Target, a DUF86 domain-containing protein from Archaea: MSERSISMYLADMLEAVDRICDYTSEMKYSSFSENDMVVDAVLRNLEVLGEAARYVPSETRNKYAEIPWTSLVGLRNIVIHHYHGVDLENIWQIARKDLPPLRKILKAALAEQE

Starting nanobody: QVQLQESGGGLVQAGGSLRLSCAASGITFSLINVAWYRQTPGKQRERIAIIRMDGSISYVDSVKGRFTISRDDAKNTMYLQMNSLIPEDTAVYYCNLFSDLLGELKDFWGRGTQVTVSS

Predicted complex (target, then binder):
Amino acid sequence: MSERSISMYLADMLEAVDRICDYTSEMKYSSFSENDMVVDAVLRNLEVLGEAARYVPSETRNKYAEIPWTSLVGLRNIVIHHYHGVDLENIWQIARKDLPPLRKILKAALAEQE
Amino acid sequence: QVQLQESGGGLVQAGGSLRLSCAASGITFSLINVAWYRQTPGKQRERIAIIRMDGSISYVDSVKGRFTISRDDAKNTMYLQMNSLIPEDTAVYYCNLFSDLLGELKDFWGRGTQVTVSS
């Protein structure tokens, strides 16, 4: 896989994370859990994040070991479980606690690739 | 693959100073939580200093004011400056990197470096 293709997938990951962080930044959990549009937007971008991560080859994953690759690739399963019997508290924790640090990591990785 | 190597240990007289270094390949220190641990024979490994991704720093009471954790992002190296050493500081010192983003535990260890403080 070329370096240009890798940076494209890292940029897609970063964009998805940026959107989720922006969509949820001014909310409380109670507002989030009652807002179907925001919940759906967050879930859609978690799918995009996981799909982009899936295309990143193992050599690049090893280079950026601080990125939680296994969990990112598995995000599609988390979204599927949401639609079948959902843990919105888990989705909220991902959006507010896990993704902001990941945003910083992805920015640094993308800058190195460009 | 992540590799960590400590250096700077050795024998020092009480009241002296040492600076430990931890160099990494395969991971960037500024993008993960970093810590120093120490272990004396027969005891559990204890975390003595930590610098988190957000820059916050904590120490255990026994080293506060004497030890300083730092990192040099340009060299991808973490340091532990140890001043006013006492014989109770004698231990193997370990570099540790950790995180649990998205529930995925990252936990990486160096091989350790011996520090011996003589009276």
């Amino acid at each position: 896989m070329s370096e240009r293709s890798i940076s494209m997938y890292l940029a897609d990951m970063l964009e998805a994370v940026d959107r989720i962080c922006d969509y949820t930044s001014e909310m409380k959990y109670s507002s989030f859990s009652e807002n179907d549009m925001v919940v759906d937007a967050v879930l859609r971008n978690l799918e995009v994040l996981g799909e982009a991560a899936r295309y990143v080859p193992s050599e690049t994953r090893n280079k950026y070991a601080e990125i939680p690759w296994t969990s990112l690739v598995g995000l599609r399963n988390i979204v599927i479980h949401h639609y079948h019997g959902v843990d919105l508290e888990n989705i909220w924790q991902i959006a507010r606690k896990d993704l902001p640090p990941l945003r910083k990591i992805l920015k640094a990785a993308l800058a190195e690739q460009e | 693959q992540v590799q960590l190597q400590e250096s700077g240990g050795g024998l020092v007289q009480a009241g002296g100073s040492l600076r430990l270094s931890c160099a990494a390949s395969g991971i960037t220190f500024s993008l993960i939580n970093v810590a120093w641990y120490r272990q004396t024979p027969g005891k559990q490994r204890e975390r003595i200093a930590i610098i988190r991704m957000d820059g916050s720093i904590s120490y255990v009471d026994s080293v506060k004011g004497r030890f300083t954790i730092s990192r040099d992002d340009a060299k991808n190296t973490m340091y532990l400056q140890m001043n006013s050493l006492i014989p109770e500081d004698t231990a193997v010192y370990y570099c540790n990197l950790f995180s649990d983003l998205l529930g995925e535990l990252k936990d990486f260890w160096g091989r350790g470096t011996q520090v011996t403080v003589s009276s």

The site is the target's Tyr64–Pro68 loop and the helical surface around it, including Thr70–Leu72 and Ile94–Ala108. The nanobody starts with Ile27 and Leu31 of CDR1 against target Glu66 and Ile105 respectively, and Met53 of CDR2 against target Pro101 and Ile105. CDR3 adds Leu101, Leu102, Glu104 and Lys106.

Numbering is sequential along each chain, with no antibody scheme. Every swap is in the nanobody, and "the template" means the best design so far. All structures and outcomes here are computed and untested at the bench.

## Trial 1: L31V

Consider L31V, which is predicted to worsen binding. In CDR1, leucine rests on target Ile105, while the shorter valine touches target Glu66 and Lys104 as well. The contacts don't explain the loss, and Leu31 stays.

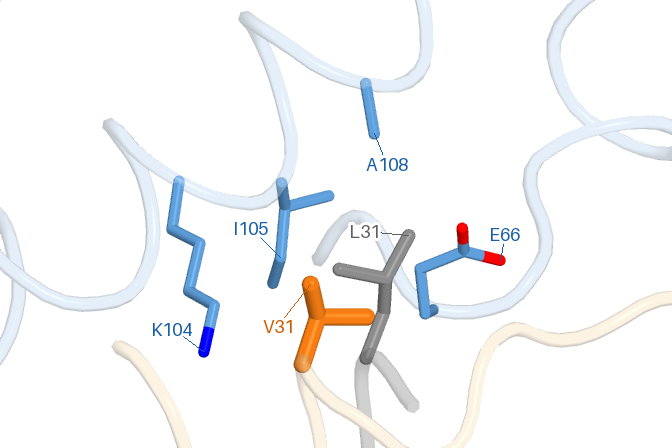
L31V beside target Glu66, Lys104, Ile105 and Ala108, with the old side chain gray, the new one orange and target residues blue. Here and below, any dashes link polar atoms that lie close in one sampled model; some don't hold up in repeat predictions, and the text doesn't count them.

## Trial 2: T28S/L31A

With T28S/L31A, predicted binding drops sharply. No reliable pose emerges. Binder Thr28 only grazes target Glu66, whereas Leu31 has a hydrophobic contact with target Ile105 that alanine may be too short to keep. That is the likelier cause, though the swaps aren't separated.

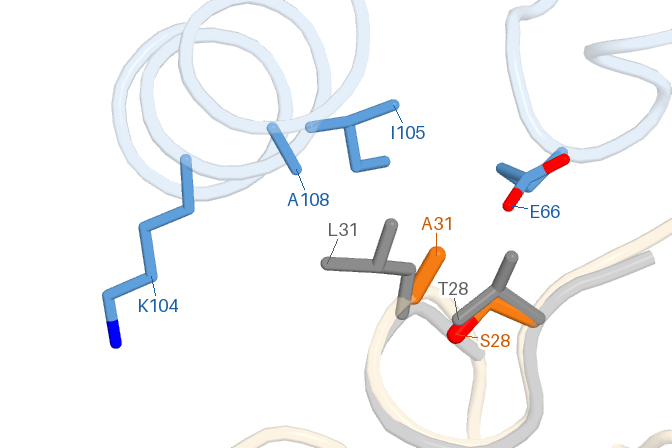
T28S/L31A laid onto the template's pose, near target Glu66, Lys104 and Ile105.

## Trial 3: G26P/M53L

Once G26P/M53L is made, the modelled interaction is badly undermined. The nanobody can't be placed with confidence. Its Gly26 skims target Asn62, Lys63 and Ala65, and proline would restrict the backbone there. Its flexible Met53 lies over target Pro101 and Ile105, where branched leucine may fit less well. Either could be responsible.

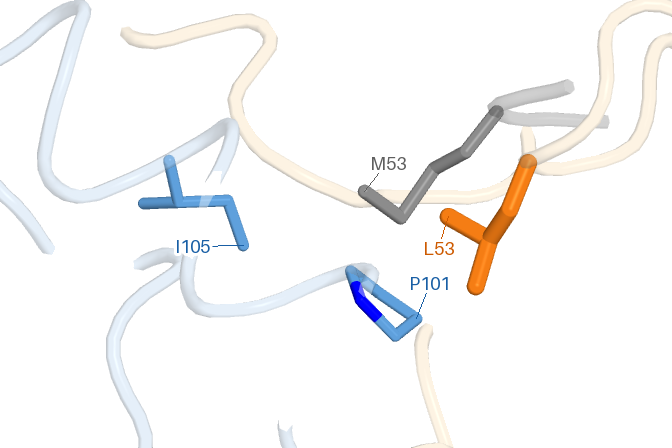
M53L laid onto the template's pose, with target Pro101 and Ile105.

## Trial 4: L101N/E104R

The predicted outcome of L101N/E104R is a much less stable complex. Its geometry is uncertain, so only the old CDR3 contacts offer clues. Binder Leu101 sits against target Pro68 and Pro101, nonpolar rings that offer asparagine little. Binder Glu104 hydrogen-bonds to the backbone of target Thr70 and Ser71 and to the Ser71 side chain. Arginine reverses the charge and probably can't reproduce those bonds.

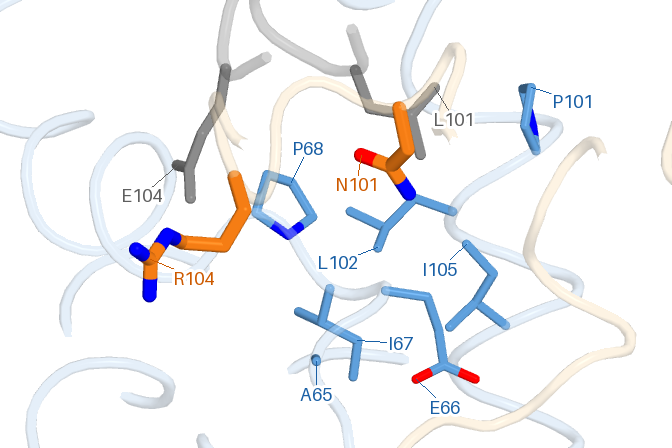
L101N/E104R laid onto the template's pose, near target Pro68, Pro101 and Ile105.

## Trial 5: G26T/L31Y

Looking at G26T/L31Y, the computed binding verdict is strongly unfavorable. There is no dependable pose. Tyrosine may be too bulky where binder Leu31 meets target Ile105, or threonine may disturb CDR1 where Gly26 brushes the target loop.

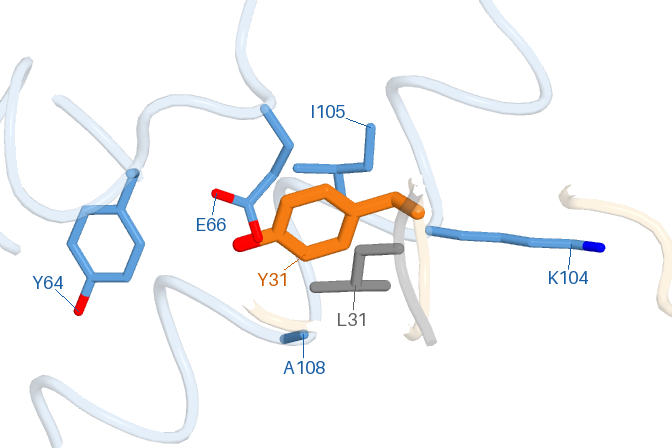
L31Y laid onto the template's pose, among target Tyr64, Glu66, Lys104 and Ile105.

## Trial 6: M53I/E104S

Consider M53I/E104S, which is expected to make binding far worse. The placement is again unresolved. Isoleucine is stiffer than the methionine covering target Pro101 and Ile105. Serine lacks the reach and charge that binder Glu104 brings to target Thr70 and Ser71. Both plausibly contribute.

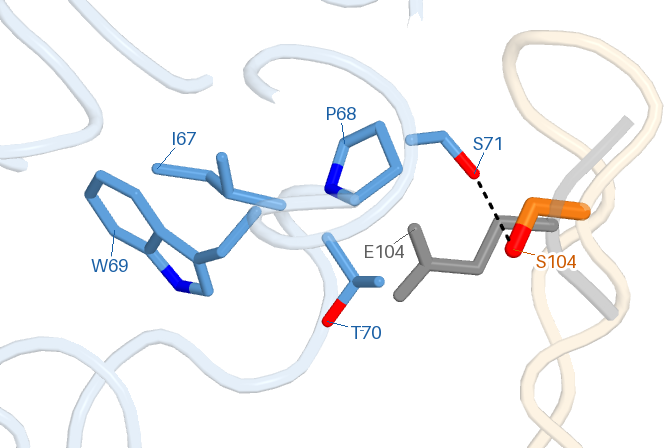
E104S with target Pro68, Trp69, Thr70 and Ser71.

## Trial 7: G26I/T28D/L101G

What happens with G26I/T28D/L101G is that predicted binding falls steeply. No convincing complex forms. Glycine removes the binder side chain lying on target Pro68 and Pro101, and aspartate puts a negative charge where binder Thr28 brushes target Glu66. Isoleucine also adds bulk at the lightly engaged position 26, so the blame can't be assigned.

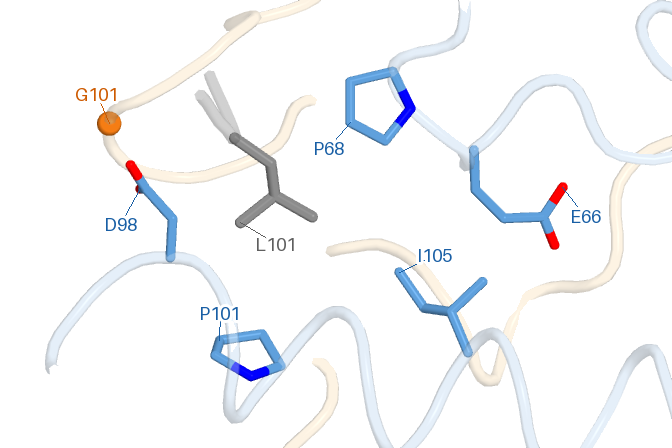
L101G laid onto the template's pose, near target Pro68, Asp98 and Pro101.

## Trial 8: L101I

Once L101I is made, the predicted interaction is strengthened. Isoleucine keeps leucine's contacts with target Pro68 and Pro101 and also reaches target Asp98. Elsewhere, binder Thr28 gains a hydrogen bond to target Glu66 and the Met53 backbone gains one to target Lys104, while binder Leu102 comes off target Pro68.

Moving the side chain's branch point keeps it hydrophobic and seems to reseat the whole interface a little. L101I enters the template.

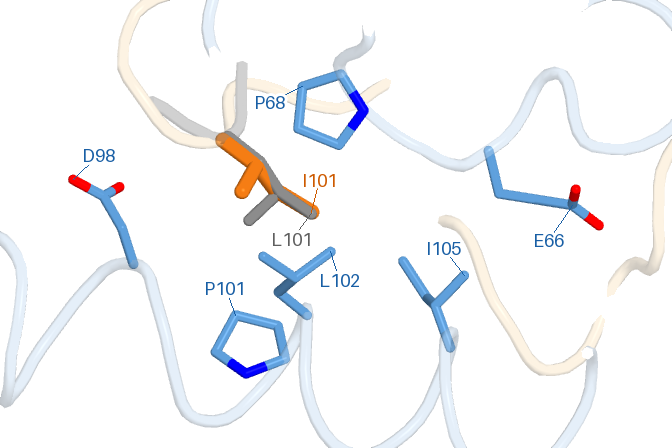
L101I with target Pro68, Asp98, Pro101 and Ile105.

## Trial 9: G26Y/T28N/L31V

The computed outcome of G26Y/T28N/L31V is a more stable complex. Binder Tyr26 makes a backbone-to-backbone hydrogen bond with target Ala65, which binder Ile27 now touches too. Asn28 retains the backbone bond to target Glu66 but gives up threonine's side-chain bond. Val31 holds target Lys104 and Ile105, trading Ala108 for Glu66.

CDR1 appears to lie closer along the target loop. Since L31V alone lost in trial 1, its effect may depend on its surroundings, or the other swaps may outweigh it. All three carry forward.

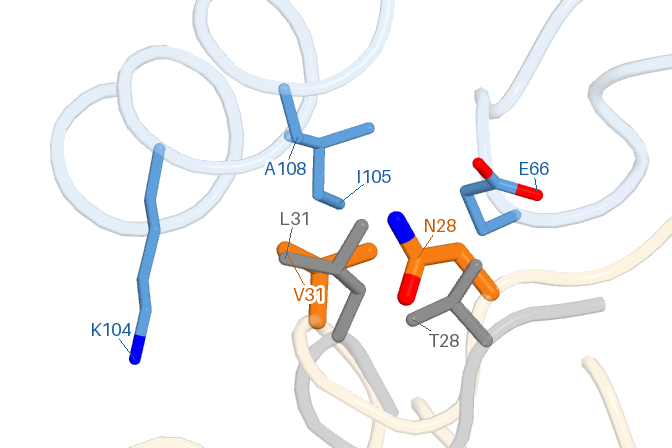
T28N and L31V beside target Glu66, Lys104, Ile105 and Ala108.

## Trial 10: V31S

Looking at V31S, the predicted verdict on binding is very unfavorable. This single swap leaves no trustworthy pose. Binder Val31 nestles against target Glu66, Lys104 and Ile105, and small, polar serine presumably can't cover that surface. Despite the charged neighbors, the position seems to need hydrophobic bulk.

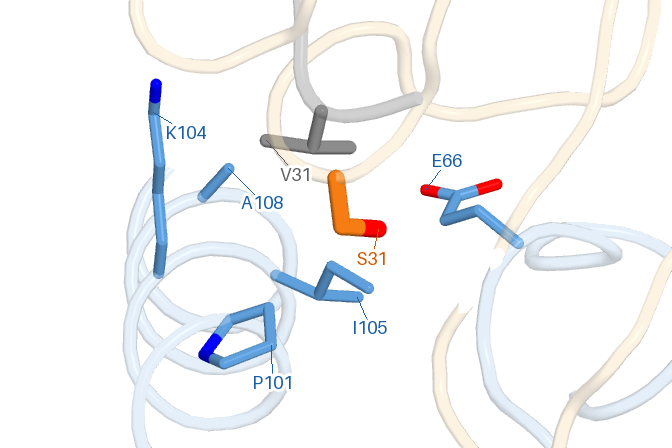
V31S laid onto the template's pose, among target Glu66, Lys104 and Ile105.

## Trial 11: I101A/L102F/E104F

Consider I101A/L102F/E104F, which is predicted to weaken binding severely. The model settles on no clear arrangement. Alanine shrinks the contact with target Pro68 and Pro101. Phenylalanine may crowd the pocket that binder Leu102 fills among target Ser71, Leu72, Ile94 and Asp98, and at 104 its ring can't replace glutamate's hydrogen bonds. Any of these might suffice.

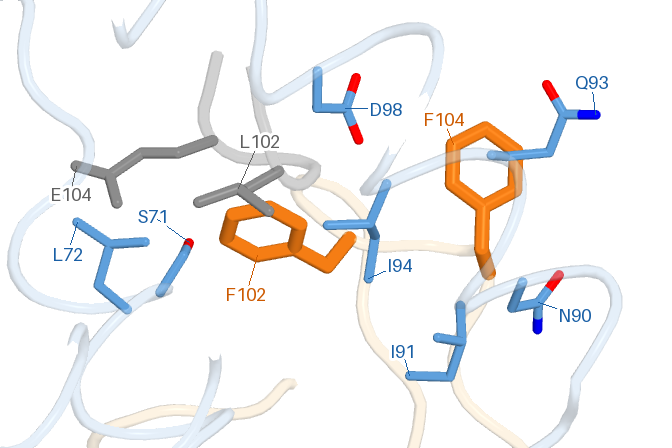
L102F and E104F with target Ser71, Leu72, Ile94 and Asp98.

## Trial 12: Y26G/L102M

With Y26G/L102M, expected binding goes down. Binder Gly26 still makes the backbone bond to target Ala65, so that bond doesn't require tyrosine. Met102 keeps leucine's backbone bonds to target Ser71 and Asp98, but contacts target Leu75 in place of Ile94. Binder Lys106 also loses its bond to the backbone of target Ile67.

Methionine may fill the pocket less snugly, or glycine may loosen CDR1. The template is unchanged.

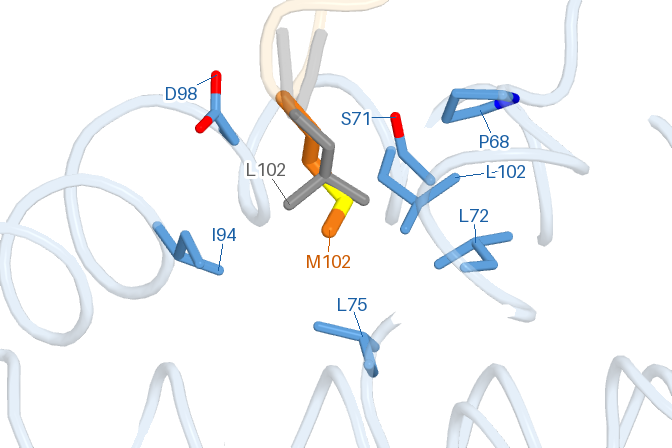
L102M among target Ser71, Leu72, Leu75, Ile94 and Asp98.

## Trial 13: V31D/L102H/E104S

Once V31D/L102H/E104S is made, the computed interaction is heavily undermined. The pose is too uncertain to read. Aspartate brings a charge against target Ile105 and close to Glu66, histidine puts a polar ring by target Leu72 and Ile94, and serine removes the carboxylate that bonds to target Thr70 and Ser71. Each is a plausible liability.

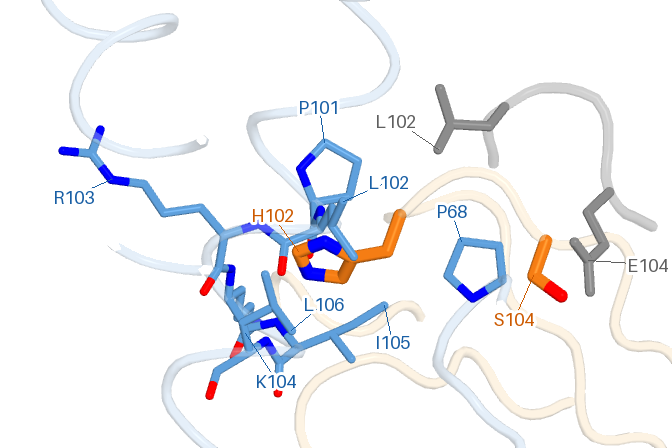
L102H and E104S laid onto the template's pose, with target Pro68, Pro101 and Ile105.

## Trial 14: Y26N/F29I

The modelled outcome of Y26N/F29I is that the complex is stabilized. Binder Asn26 preserves the backbone bond to target Ala65 and adds contact with target Lys63, while binder Met53 stops leaning on target Lys104. Neither phenylalanine nor isoleucine at 29 touches the target consistently.

A compact polar residue may suit the spot beside the target's lysine, but Ile29 could equally help by shaping CDR1. Both join the template.

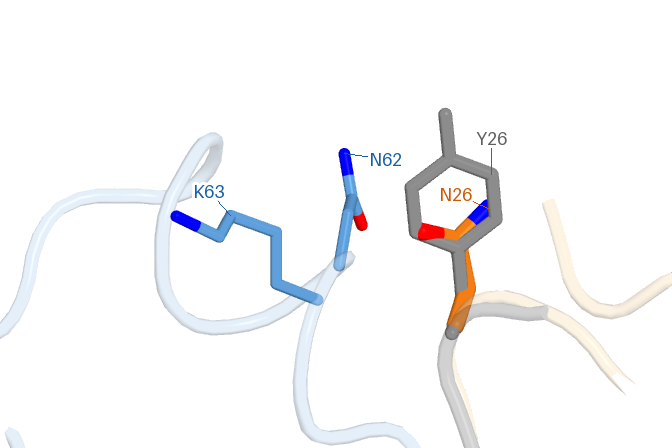
Y26N next to target Asn62 and Lys63.

## Trial 15: N26G/N28K/V31L

Looking at N26G/N28K/V31L, the predicted binding verdict is unfavorable. Binder Lys28 keeps the backbone bond to target Glu66 and adds a salt bridge to target Glu112. Leu31 extends valine's contacts to target Lys104 and Ala108, and binder Lys106 comes to rest on target Ala65 and Glu66.

Against that, Gly26 loses the contact with target Lys63 and the bond to Ala65, and binder Arg71 ends up near the like-charged target Lys104. These costs may outweigh the additions. The template stands.

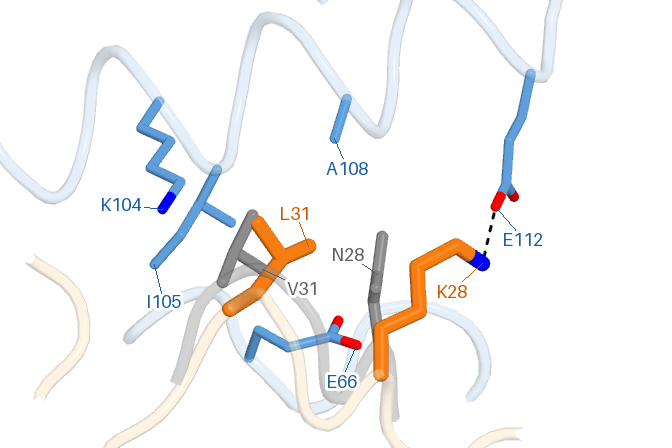
N28K and V31L with target Glu66, Lys104, Ala108 and Glu112.

## Trial 16: N26I/L102H

Consider N26I/L102H, which is predicted to bind far more weakly. No firm pose is found. Isoleucine may sit poorly where binder Asn26 meets target Lys63 and Ala65, and histidine looks ill suited to leucine's place against target Leu72 and Ile94. L102H also appears in trial 13, but never alone.

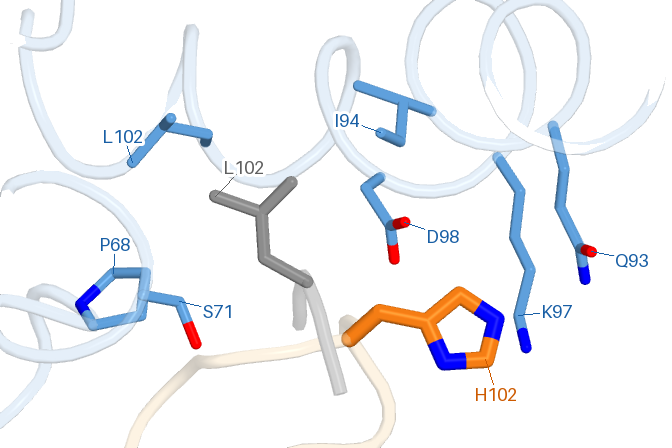
L102H laid onto the template's pose, near target Ser71, Ile94 and Asp98.

## Trial 17: N26Y/I27L/E104M

What happens with N26Y/I27L/E104M is a large drop in predicted binding. Binder Leu27 keeps isoleucine's contacts with target Ala65 and Glu66, but Tyr26 only skims target Asn62–Glu66, without the backbone bond. Met104 lies against target Pro68, Thr70 and Ser71 yet makes none of glutamate's hydrogen bonds.

Tyr26 could bond to target Ala65 in trial 9, so the missing carboxylate is the stronger suspect, although it isn't isolated.

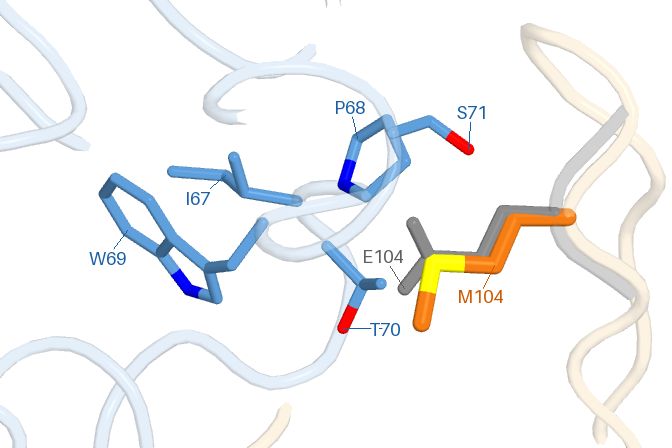
E104M beside target Pro68, Trp69, Thr70 and Ser71.

## The best design and what the target wants

The best design is the template from trial 14, carrying G26N/T28N/F29I/L31V/L101I. It is predicted to bind far better than the starting nanobody, with a confidently modelled interface.

Final nanobody: QVQLQESGGGLVQAGGSLRLSCAASNINISVINVAWYRQTPGKQRERIAIIRMDGSISYVDSVKGRFTISRDDAKNTMYLQMNSLIPEDTAVYYCNLFSDILGELKDFWGRGTQVTVSS

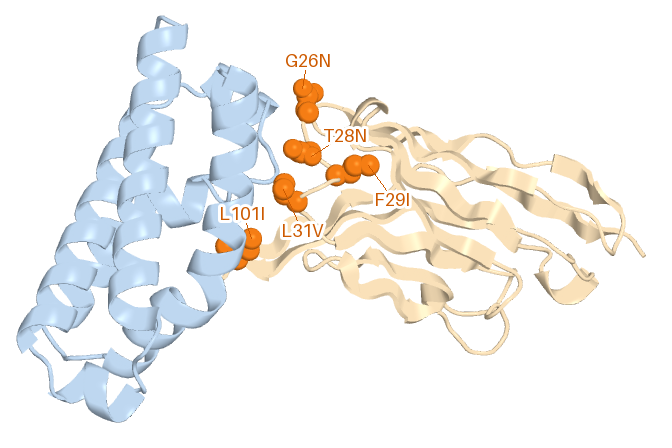
The whole final complex, with the target pale blue, the nanobody pale orange and side chains that differ from the start as orange spheres.

The predictions favor medium-sized hydrophobic side chains on the target's nonpolar surfaces. In the binder, that means Ile101 against target Pro68 and Pro101, Leu102 in the pocket by target Leu72 and Ile94, and Met53 over target Pro101 and Ile105. Val31 also covers target Ile105, though whether it beats leucine may depend on context.

They also favor hydrogen bonds involving the backbone of either chain. Binder Glu104 bonds to target Thr70 and Ser71, Lys106 to target Ala65 and Ile67, and the Leu102 backbone to target Ser71 and Asp98. In CDR1, the backbones of Asn26 and Asn28 hold target Ala65 and Glu66, with Ile27 packed between them.

The clearest thing to avoid is a small polar residue at binder position 31. Every design that replaces Met53, Leu102 or Glu104, or puts a small or polar residue at 101, also fares worse in the predictions, though always alongside other swaps. Extra contacts, even a salt bridge, don't guarantee better predicted binding.